Changing an antibody against a peptidase, side chain by side chain

The starting design is an antibody Fv that sits against a mostly helical face of a peptidase, using all three heavy-chain CDR loops and the first two light-chain ones. Every structure and binding effect here comes from computation, with nothing measured.

The peptidase target: MIKSFGHRALKRLYEQDDGSRLPQDMVPRIAAILAALDSAGSPQDLDRPSLRLHPLKGKRQGKWAVTVRANWRITFSMSDGNAFDVDFEDYH

The starting design: VH: QVQLVQSGAEVKKPGASVKLSCKASGYTRTNYYIHWVRQAPGQSLEWLGWISMKKDKIQYSQKFQDRVTITRDTSARTSYMELSSLRSGDTAVYFCAREIRIGIVGAILYWGKGTLVTVSS VL: DIQMTQSPDSLAVSLGERATINCKSSQSLLSSKLGITFLAWYQQKPGQPPKVLIYWADFRFSGVPDRFSASGSGTDFTLTISSLQAADVAVYYCHQNYSSVVTFGQGTKVEIK

Backbone model:
């Protein structure tokens, strides 16, 4: 289950099915990633080639990232089968 | 933990109706579908329909659409399924299942324990 | 309606041997827009509800042992149990959720030989 968000537009999509505040061409893939996170017991449940799951380092240690498209990432942490601080980031 | 709590077993006579309930708990989102699926003794799974717990959307199996009514109470997080004009062939375990929904993406990942309905004279 | 056909209807496999179950859909279950194939595999033991093993064709659900794997795309799908255990004796169902009208395969009963 997703328990918290660092991004208001992701929260709006997850809770209200409202993707209007996100890049429209990415909404379907963002929705799929959120659905997989919602069902995941651990980060490894998102270990698919197309997602390029990887751990973050340094001050962000304990968080994970998956690729939406190009430089865009969804980042998150997990504890006890729940996802936290789910965020949508552009690495430009 | 996500749970689907179904109502207790029912014994009915032919021609009666039955109304079963399915309450979702342990899940904070309100945007999901509840599916109703039955299984007669020794038989395969048979889908009856689904209802959205948030949107005004519903779908029925063509085979059952004349006898099945699926409803919801969103504040109680509960779906109901009513089957009318019962016959002995309706003896089955009736399951509910929750489909997570985010946009157009969905997966049916959680099932209730089922409710036995017995139709006998 | 999308028809789902499983084969075989039943199979007997020795402990530790490989079990293979096939499922065919009457049309493609792939959403090219999402990159998701809307096929799931369920395990059902006597007196229990179905439990999801695999969703979106090859996503293993949390807590499902690694001996369960699945492959396929389009219309032809396979569930594999790499080393059958006694706990794997069950009926297995494929299922599509591509259409608003949901359909299941007829089931495959797996037994110990």
């Amino acid at each position: 289950m997703i328990k918290s968000f660092g991004h208001r537009a992701l929260k709006r999509l997850y809770e209200q099915d409202d993707g209007s505040r996100l890049p429209q061409d990415m909404v379907p893939r963002i929705a799929a990633i959120l659905a997989a996170l919602d069902s995941a017991g651990s980060p490894q449940d998102l270990d698919r080639p197309s997602l390029r799951l990887h751990p973050l380092k340094g001050k962000r240690q304990g968080k994970w990232a998956v690729t939406v498209r190009a430089n865009w990432r969804i980042t998150f942490s997990m504890s006890d089968g729940n996802a936290f601080d789910v965020d949508f980031e552009d690495y430009h | 933990q996500v749970q689907l709590v179904q109502s207790g077993a029912e014994v009915k006579k032919p021609g009666a109706s039955v109304k079963l309930s399915c309450k979702a708990s342990g899940y904070t989102r309100t945007n999901y579908y509840i599916h109703w699926v039955r299984q007669a003794p020794g038989q395969s799974l048979e889908w009856l329909g689904w209802i959205s717990m948030k949107k005004d959307k519903i779908q029925y199996s063509q085979k059952f659409q004349d006898r099945v009514t699926i409803t919801r109470d969103t504040s109680a997080r509960t779906s109901y399924m009513e089957l009318s004009s019962l016959r002995s062939g309706d003896t089955a375990v009736y399951f509910c299942a929750r489909e997570i929904r985010i946009g157009i993406v969905g997966a049916i990942l959680y099932w209730g324990k089922g409710t036995l309905v017995t139709v006998s004279s | 309606d999308i028809q789902m056909t499983q084969s075989p209807d039943s199979l007997a496999v020795s402990l530790g041997e490989r079990a293979t179950i096939n499922c065919k859909s009457s049309q493609s279950l792939l959403s090219s827009k999402l990159g998701i194939t809307f096929l799931a595999w369920y395990q059902q033991k006597p007196g229990q509800p179905p439990k999801v093993l695999i969703y979106w064709a090859d996503f293993r659900f949390s807590g499902v042992p690694d001996r369960f794997s699945a492959s396929g795309s389009g219309t032809d799908f396979t569930l594999t149990i790499s080393s059958l255990q006694a706990a794997d004796v069950a009926v297995y169902y494929c299922h599509q959720n591509y259409s608003s009208v949901v359909t299941f395969g007829q089931g495959t009963k797996v037994e110990i030989k």

Binder residues carry H: for the heavy chain or L: for the light chain, and target residues have no prefix. Numbering runs sequentially along each chain.

In the middle, H:Ile102 rests against Leu13, Tyr14, Ala31, Leu34 and Ala35. Around it, H:Tyr27 meets Met1 and Asp38, several heavy-chain residues reach Asp17, and CDR-L2 lies against Ala35 and Arg48. Each trial is compared with the parent, the best design up to that point.

Q: What does H:Ile100Leu do in CDR-H3?

A: It ranks lower than the parent. Isoleucine grazes Ala35, Asp38 and Ser39, while leucine brushes only Asp38, though H:Lys54 gains a hydrogen bond to the Gln16 backbone. The two side chains are the same size, so the position of the branch probably matters.

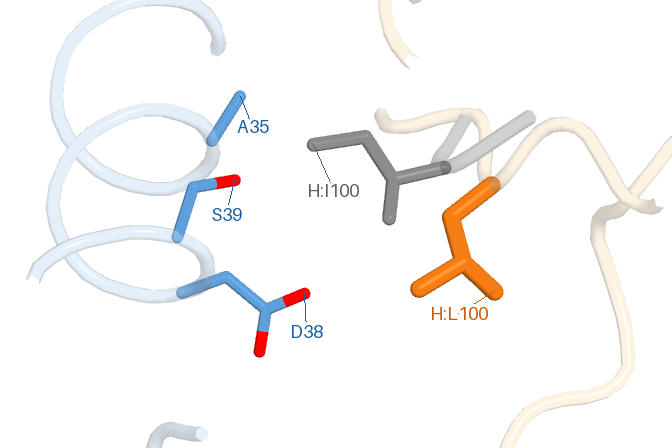
H:Ile100Leu beside Ala35, Asp38 and Ser39, with the old side chain gray, the new one orange and target residues blue. In every panel, a dashed line is a polar contact in that particular model; only those that persist from model to model count as bonds in the text.

Q: How does H:Ile102His fare in the same loop?

A: It underperforms badly in silico. Isoleucine fills a largely nonpolar patch between two helical stretches, and with histidine the complex cannot be placed reliably. A polar ring is presumably a poor match for that surface.

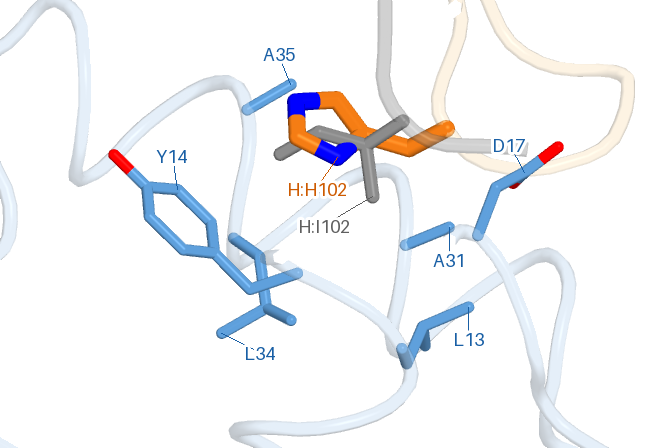
H:Ile102His with Leu13, Tyr14, Asp17, Ala31, Leu34 and Ala35.

Q: What about H:Gly26Val in CDR-H1?

A: This ranks lower. Glycine just reaches Met1, and valine makes no lasting contact. So small a loss explains little, but the loop may need a backbone shape that glycine adopts more easily.

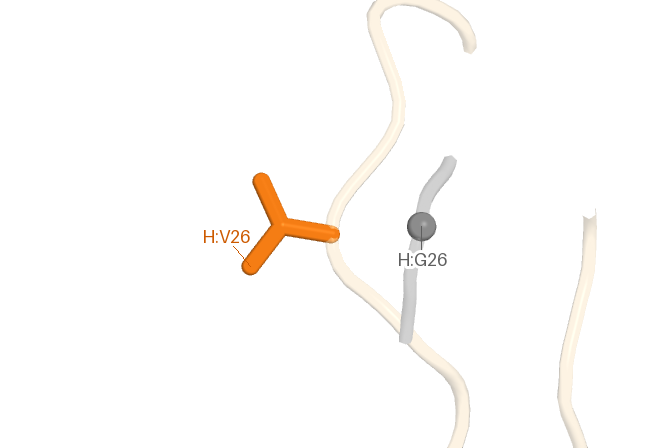
H:Gly26Val, with the old binder laid onto the new pose and no target residue near enough to draw.

Q: What happens with H:Lys55His in CDR-H2?

A: The ranking holds about level, and the parent stays. Lysine forms a salt bridge with Asp17, which histidine does not replace. The bridge seems dispensable, perhaps because Asp17 also has H:Asn31 and H:Gly103 as partners.

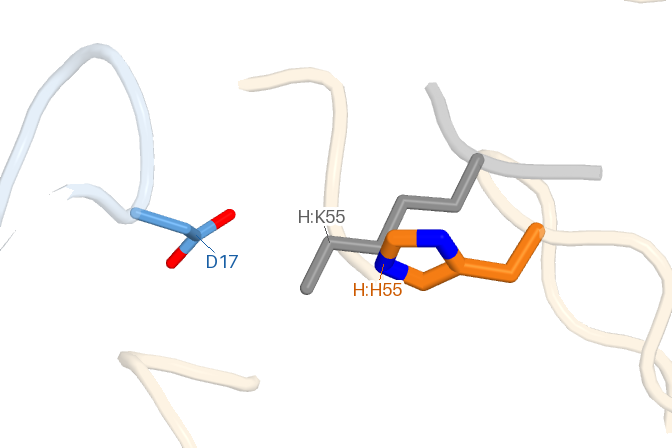
H:Lys55His near Asp17.

Q: And H:Ala107Ile, in CDR-H3?

A: It outperforms the parent in silico and is carried forward. Alanine has no steady hold on the target, whereas isoleucine reaches Ala35. A helix alanine leaves room for a larger neighbour, and covering its methyl group likely extends the nonpolar interface.

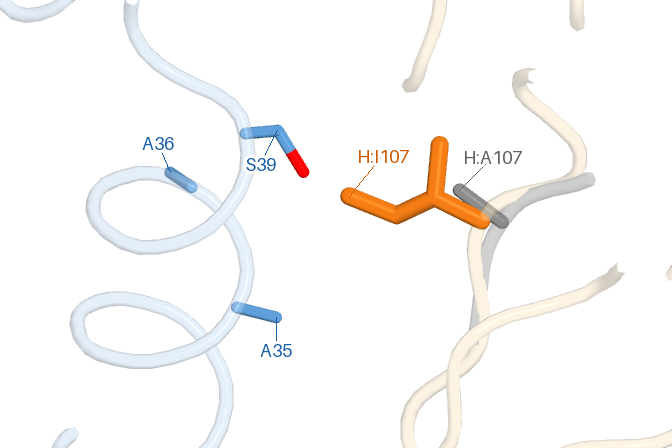
H:Ala107Ile beside Ala35, Ala36 and Ser39.

Q: How does the framework change L:Tyr55Thr turn out?

A: It ranks far lower. Tyrosine only skims Ala36, and threonine loses that touch. Farther off, H:Tyr27 lets go of Asp38 and H:Ile100 of Ala35, while new contacts form with Gln16, Asp17 and Ala36. The tyrosine may help set how the whole Fv sits.

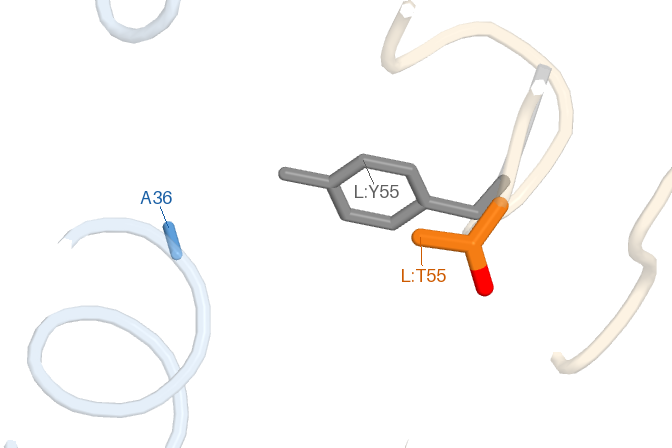
L:Tyr55Thr near Ala36.

Q: What comes of H:Tyr27Lys in CDR-H1?

A: The design underperforms in silico. Tyrosine lies against Met1 and Asp38 and hydrogen-bonds to the latter. Lysine gives this up and puts a positive charge near the target's Lys3, where repulsion probably adds to the cost.

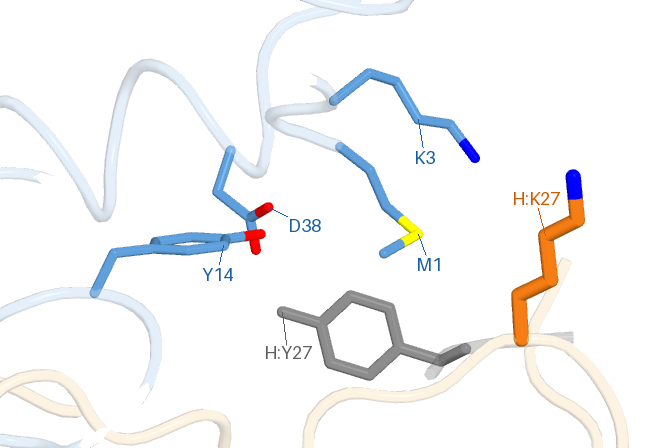
H:Tyr27Lys with Met1, Lys3, Tyr14 and Asp38.

Q: Where does H:Ile102Trp land?

A: Far below the parent in the ranking. Tryptophan hydrogen-bonds to the backbone of Leu13 and Tyr14 and covers much of the old patch, but it misses Leu34. H:Tyr27 also loses Met1 and Asp38 as the light chain picks up Ser39, suggesting that the bulky ring shifts the binder.

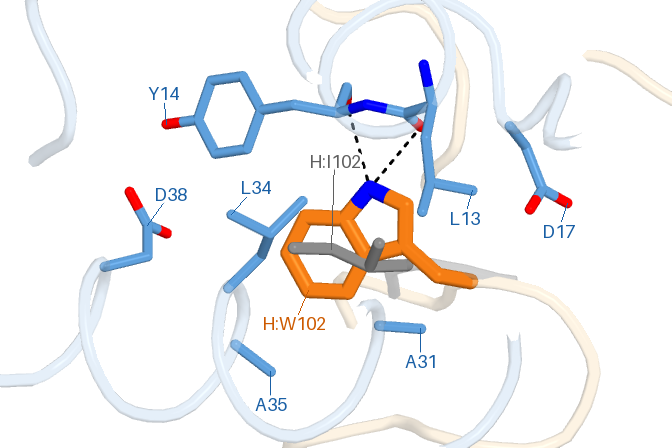
H:Ile102Trp among Leu13, Tyr14, Asp17, Ala31, Leu34, Ala35 and Asp38.

Q: What does L:Phe59Trp do in CDR-L2?

A: It ranks higher, and this design becomes the parent. Phenylalanine leans on Arg48 alone. Tryptophan keeps that contact and spreads to Ala36 and Leu51, so the broader ring appears to suit a site that pairs an arginine with nonpolar neighbours.

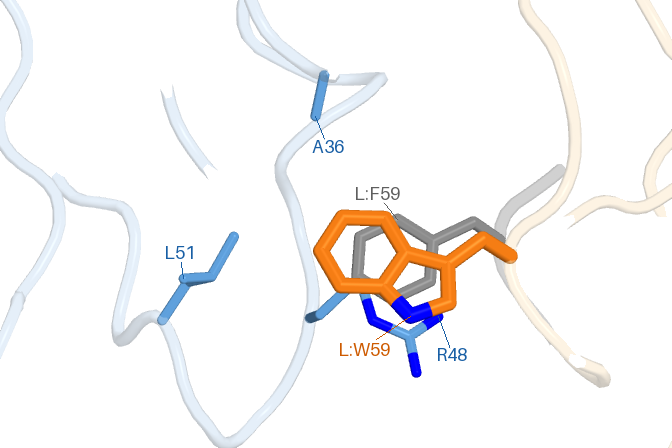
L:Phe59Trp against Ala36, Arg48 and Leu51.

Q: How do H:Arg29Leu, H:Ile100Val and L:Ser62Phe fare together?

A: The trio ranks lower. H:Leu29 touches Tyr14 and Glu15 but lacks arginine's hydrogen bond to the Tyr14 backbone, and H:Val100 falls short of Ala35. L:Phe62 rests on Ala40 and Gly41, giving up serine's hydrogen bonds to the Gly41 backbone and Asp45. Bonds to Asp38 and the Arg48 backbone vanish too, and no single change can be blamed.

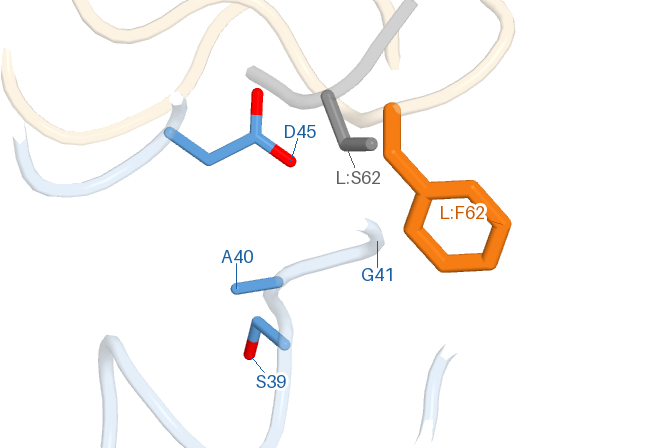
L:Ser62Phe beside Ser39, Ala40, Gly41 and Asp45.

Q: What is the effect of L:Trp59Gln?

A: It underperforms by a wide margin in silico. Glutamine stays against Arg48 and hydrogen-bonds to it, but leaves Ala36 and Leu51. Next door, L:Asp58 loses its salt bridge and backbone hydrogen bond with Arg48. An aromatic ring here may hold the arginine in place for that pairing.

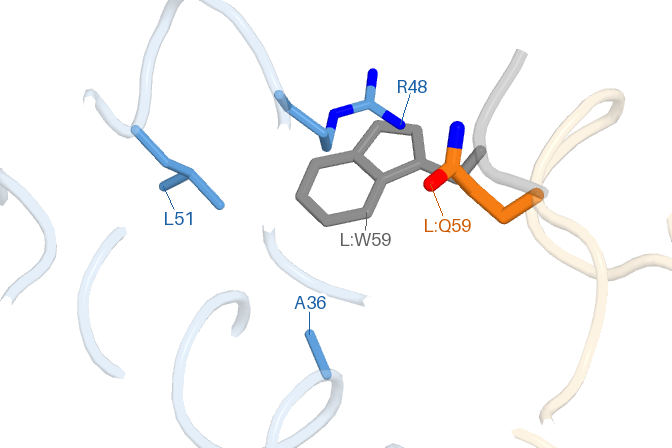
L:Trp59Gln with Ala36, Arg48 and Leu51.

Q: What about H:Gly103Ala in CDR-H3?

A: It ranks about the same and is not kept. The hydrogen bond to Asp17 comes from the binder's backbone, so it survives. The added methyl group seems to fit without gaining anything.

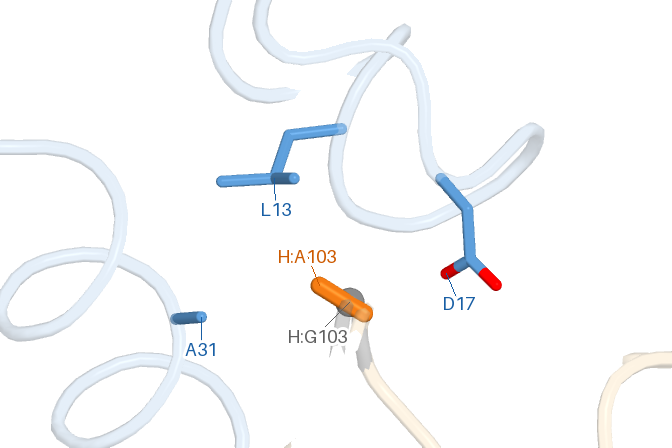
H:Gly103Ala near Leu13, Asp17 and Ala31.

Q: How does H:Ile102Tyr do?

A: The ranking drops steeply. Tyrosine keeps Tyr14, Ala31 and Ala35 and hydrogen-bonds to Asp38, but like tryptophan it misses Leu34. H:Val105 also slips off Ala31. With histidine, tryptophan and tyrosine all far behind, this patch appears to prefer a compact aliphatic side chain to a ring.

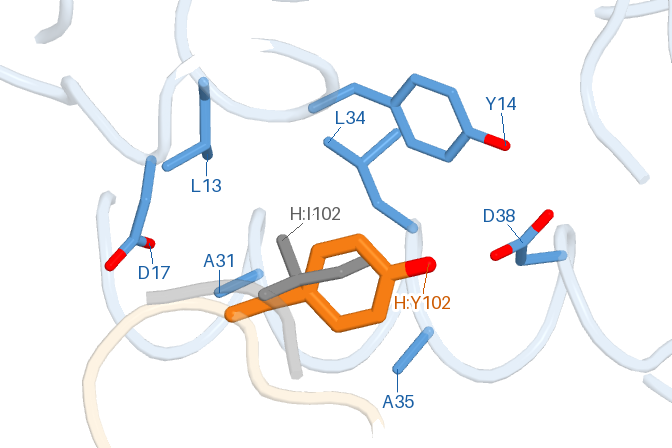
H:Ile102Tyr among Leu13, Tyr14, Asp17, Ala31, Leu34, Ala35 and Asp38.

Q: What follows from H:Tyr32Phe in CDR-H1?

A: Performance in silico is roughly unchanged, so the parent stands. Neither ring keeps a contact with the target, which fits the hydroxyl making little difference.

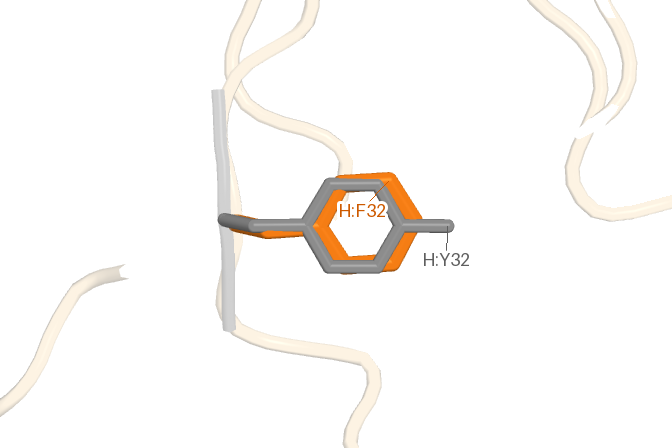
H:Tyr32Phe, with no target residue close enough to show.

Q: What happens with L:Tyr55His?

A: This design ranks much lower. Histidine trades the light touch on Ala36 for contact and a hydrogen bond with Ser39. Meanwhile the heavy chain loses hydrogen bonds to Asp38 and the Tyr14 and Glu15 backbone, and gains one at Gln16. As with threonine, distant contacts rearrange, again suggesting that tyrosine supports the pose.

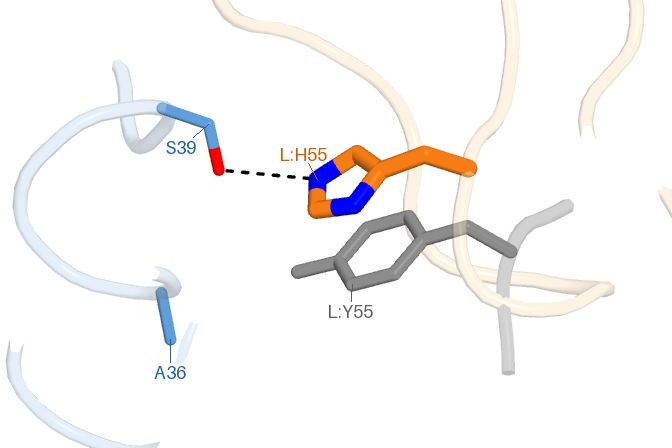
L:Tyr55His beside Ala36 and Ser39.

Q: What do H:Gly26Phe, H:Lys55Arg and L:Ser62Asn do as a set?

A: Together they underperform the parent in silico. H:Phe26 and H:Arg55 find no steady partner, and L:Asn62 touches Ala40 without serine's bonds to Gly41 and Asp45. H:Val105 comes off Ala31 and H:Ile107 off Ala35. The earlier single changes make position 26 a likelier culprit than 55, but this trial cannot separate the three.

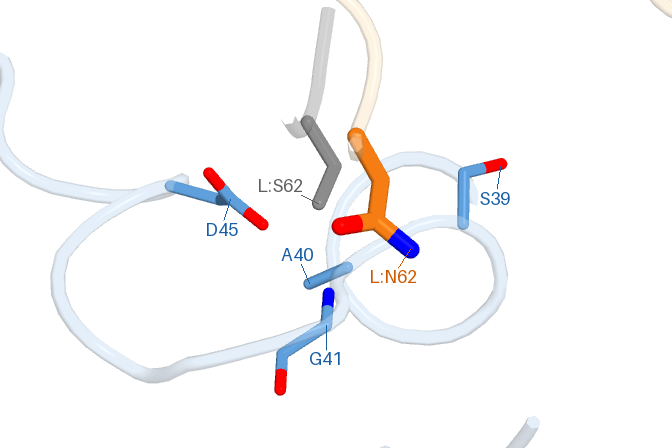
L:Ser62Asn beside Ser39, Ala40, Gly41 and Asp45.

Q: How does H:Arg29Asn compare, in CDR-H1?

A: It ranks roughly even with the parent, which is retained. Asparagine still lies against Tyr14 but drops the bond to its backbone, and H:Asn31 loses its bond to Asp17. New contacts from H:Ile100 to Asp38 and from H:Leu109 to Ser39 may compensate.

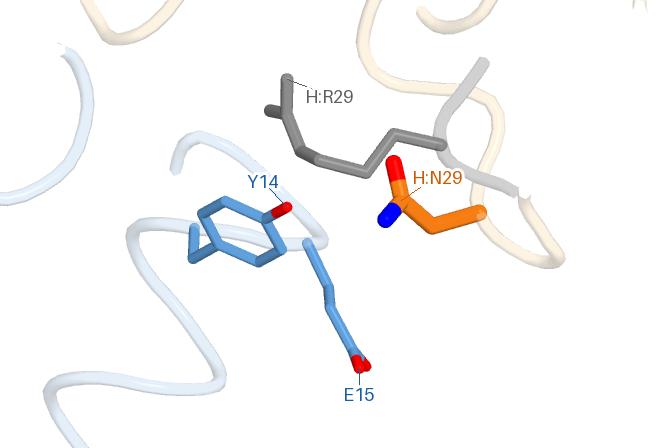
H:Arg29Asn near Tyr14 and Glu15.

Q: What comes of combining H:Gly103Leu, H:Gly106Lys and H:Leu109Asp in CDR-H3?

A: The combination ranks higher and becomes the parent. H:Leu103 keeps the backbone hydrogen bond to Asp17 and settles its side chain against Leu13 and Asp17, a reach that alanine lacks. H:Lys106, like the glycine before it, has no lasting target contact, and H:Asp109 skims Ser39 as leucine does. The new packing is a plausible cause, but none of these changes is tested alone.

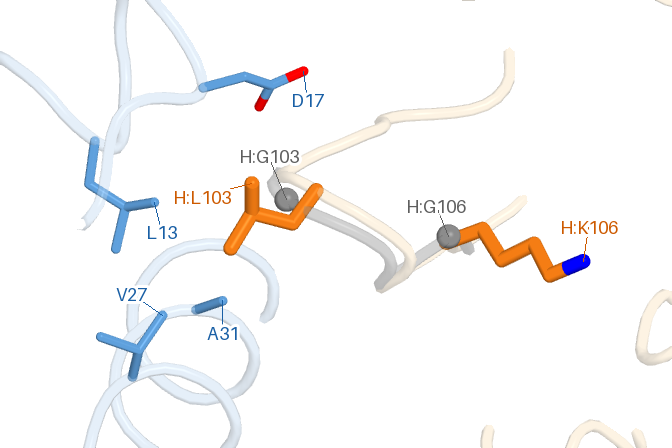
H:Gly103Leu and H:Gly106Lys with Leu13, Asp17, Val27 and Ala31.

That design is the best overall. It carries H:Ala107Ile, L:Phe59Trp, H:Gly103Leu, H:Gly106Lys and H:Leu109Asp, ranks far higher than the start, and has a confidently predicted interface.

The final design: VH: QVQLVQSGAEVKKPGASVKLSCKASGYTRTNYYIHWVRQAPGQSLEWLGWISMKKDKIQYSQKFQDRVTITRDTSARTSYMELSSLRSGDTAVYFCAREIRILIVKIIDYWGKGTLVTVSS VL: DIQMTQSPDSLAVSLGERATINCKSSQSLLSSKLGITFLAWYQQKPGQPPKVLIYWADWRFSGVPDRFSASGSGTDFTLTISSLQAADVAVYYCHQNYSSVVTFGQGTKVEIK

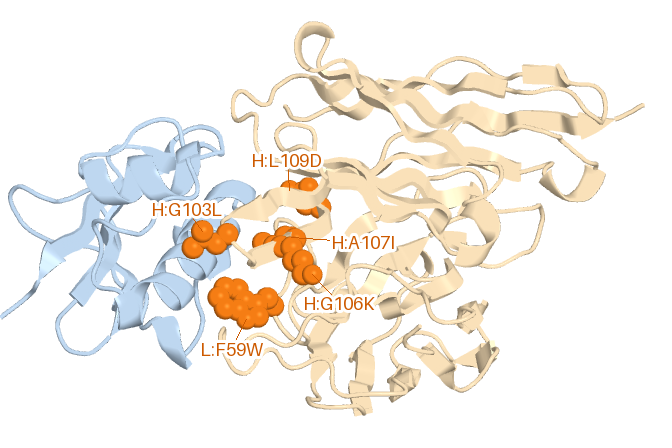
The whole final complex, with the target pale blue, the binder pale orange and side chains that differ from the start as orange spheres.

For this target, the predictions favor aliphatic side chains over the helical patch of Leu13, Tyr14, Ala31, Leu34 and Ala35. That means isoleucine at H:102, H:100 and H:107, and possibly leucine at H:103, whose backbone bonds to Asp17. Over Ala36, Arg48 and Leu51 they favor a broad aromatic, L:Trp59, with L:Asp58 pairing with the arginine.

They also favor keeping H:Tyr27 at Asp38, along with H:Gly26 and L:Tyr55 despite their faint contacts. L:Ser62 suits Gly41 and Asp45, though it is only ever changed alongside other residues. H:29, H:32 and H:55 each tolerate a substitute. The things to avoid are rings at H:102, a positive charge near Lys3, and trading a well-fitted side chain for a new hydrogen bond, which ranks far lower at H:102, L:55 and L:59 alike.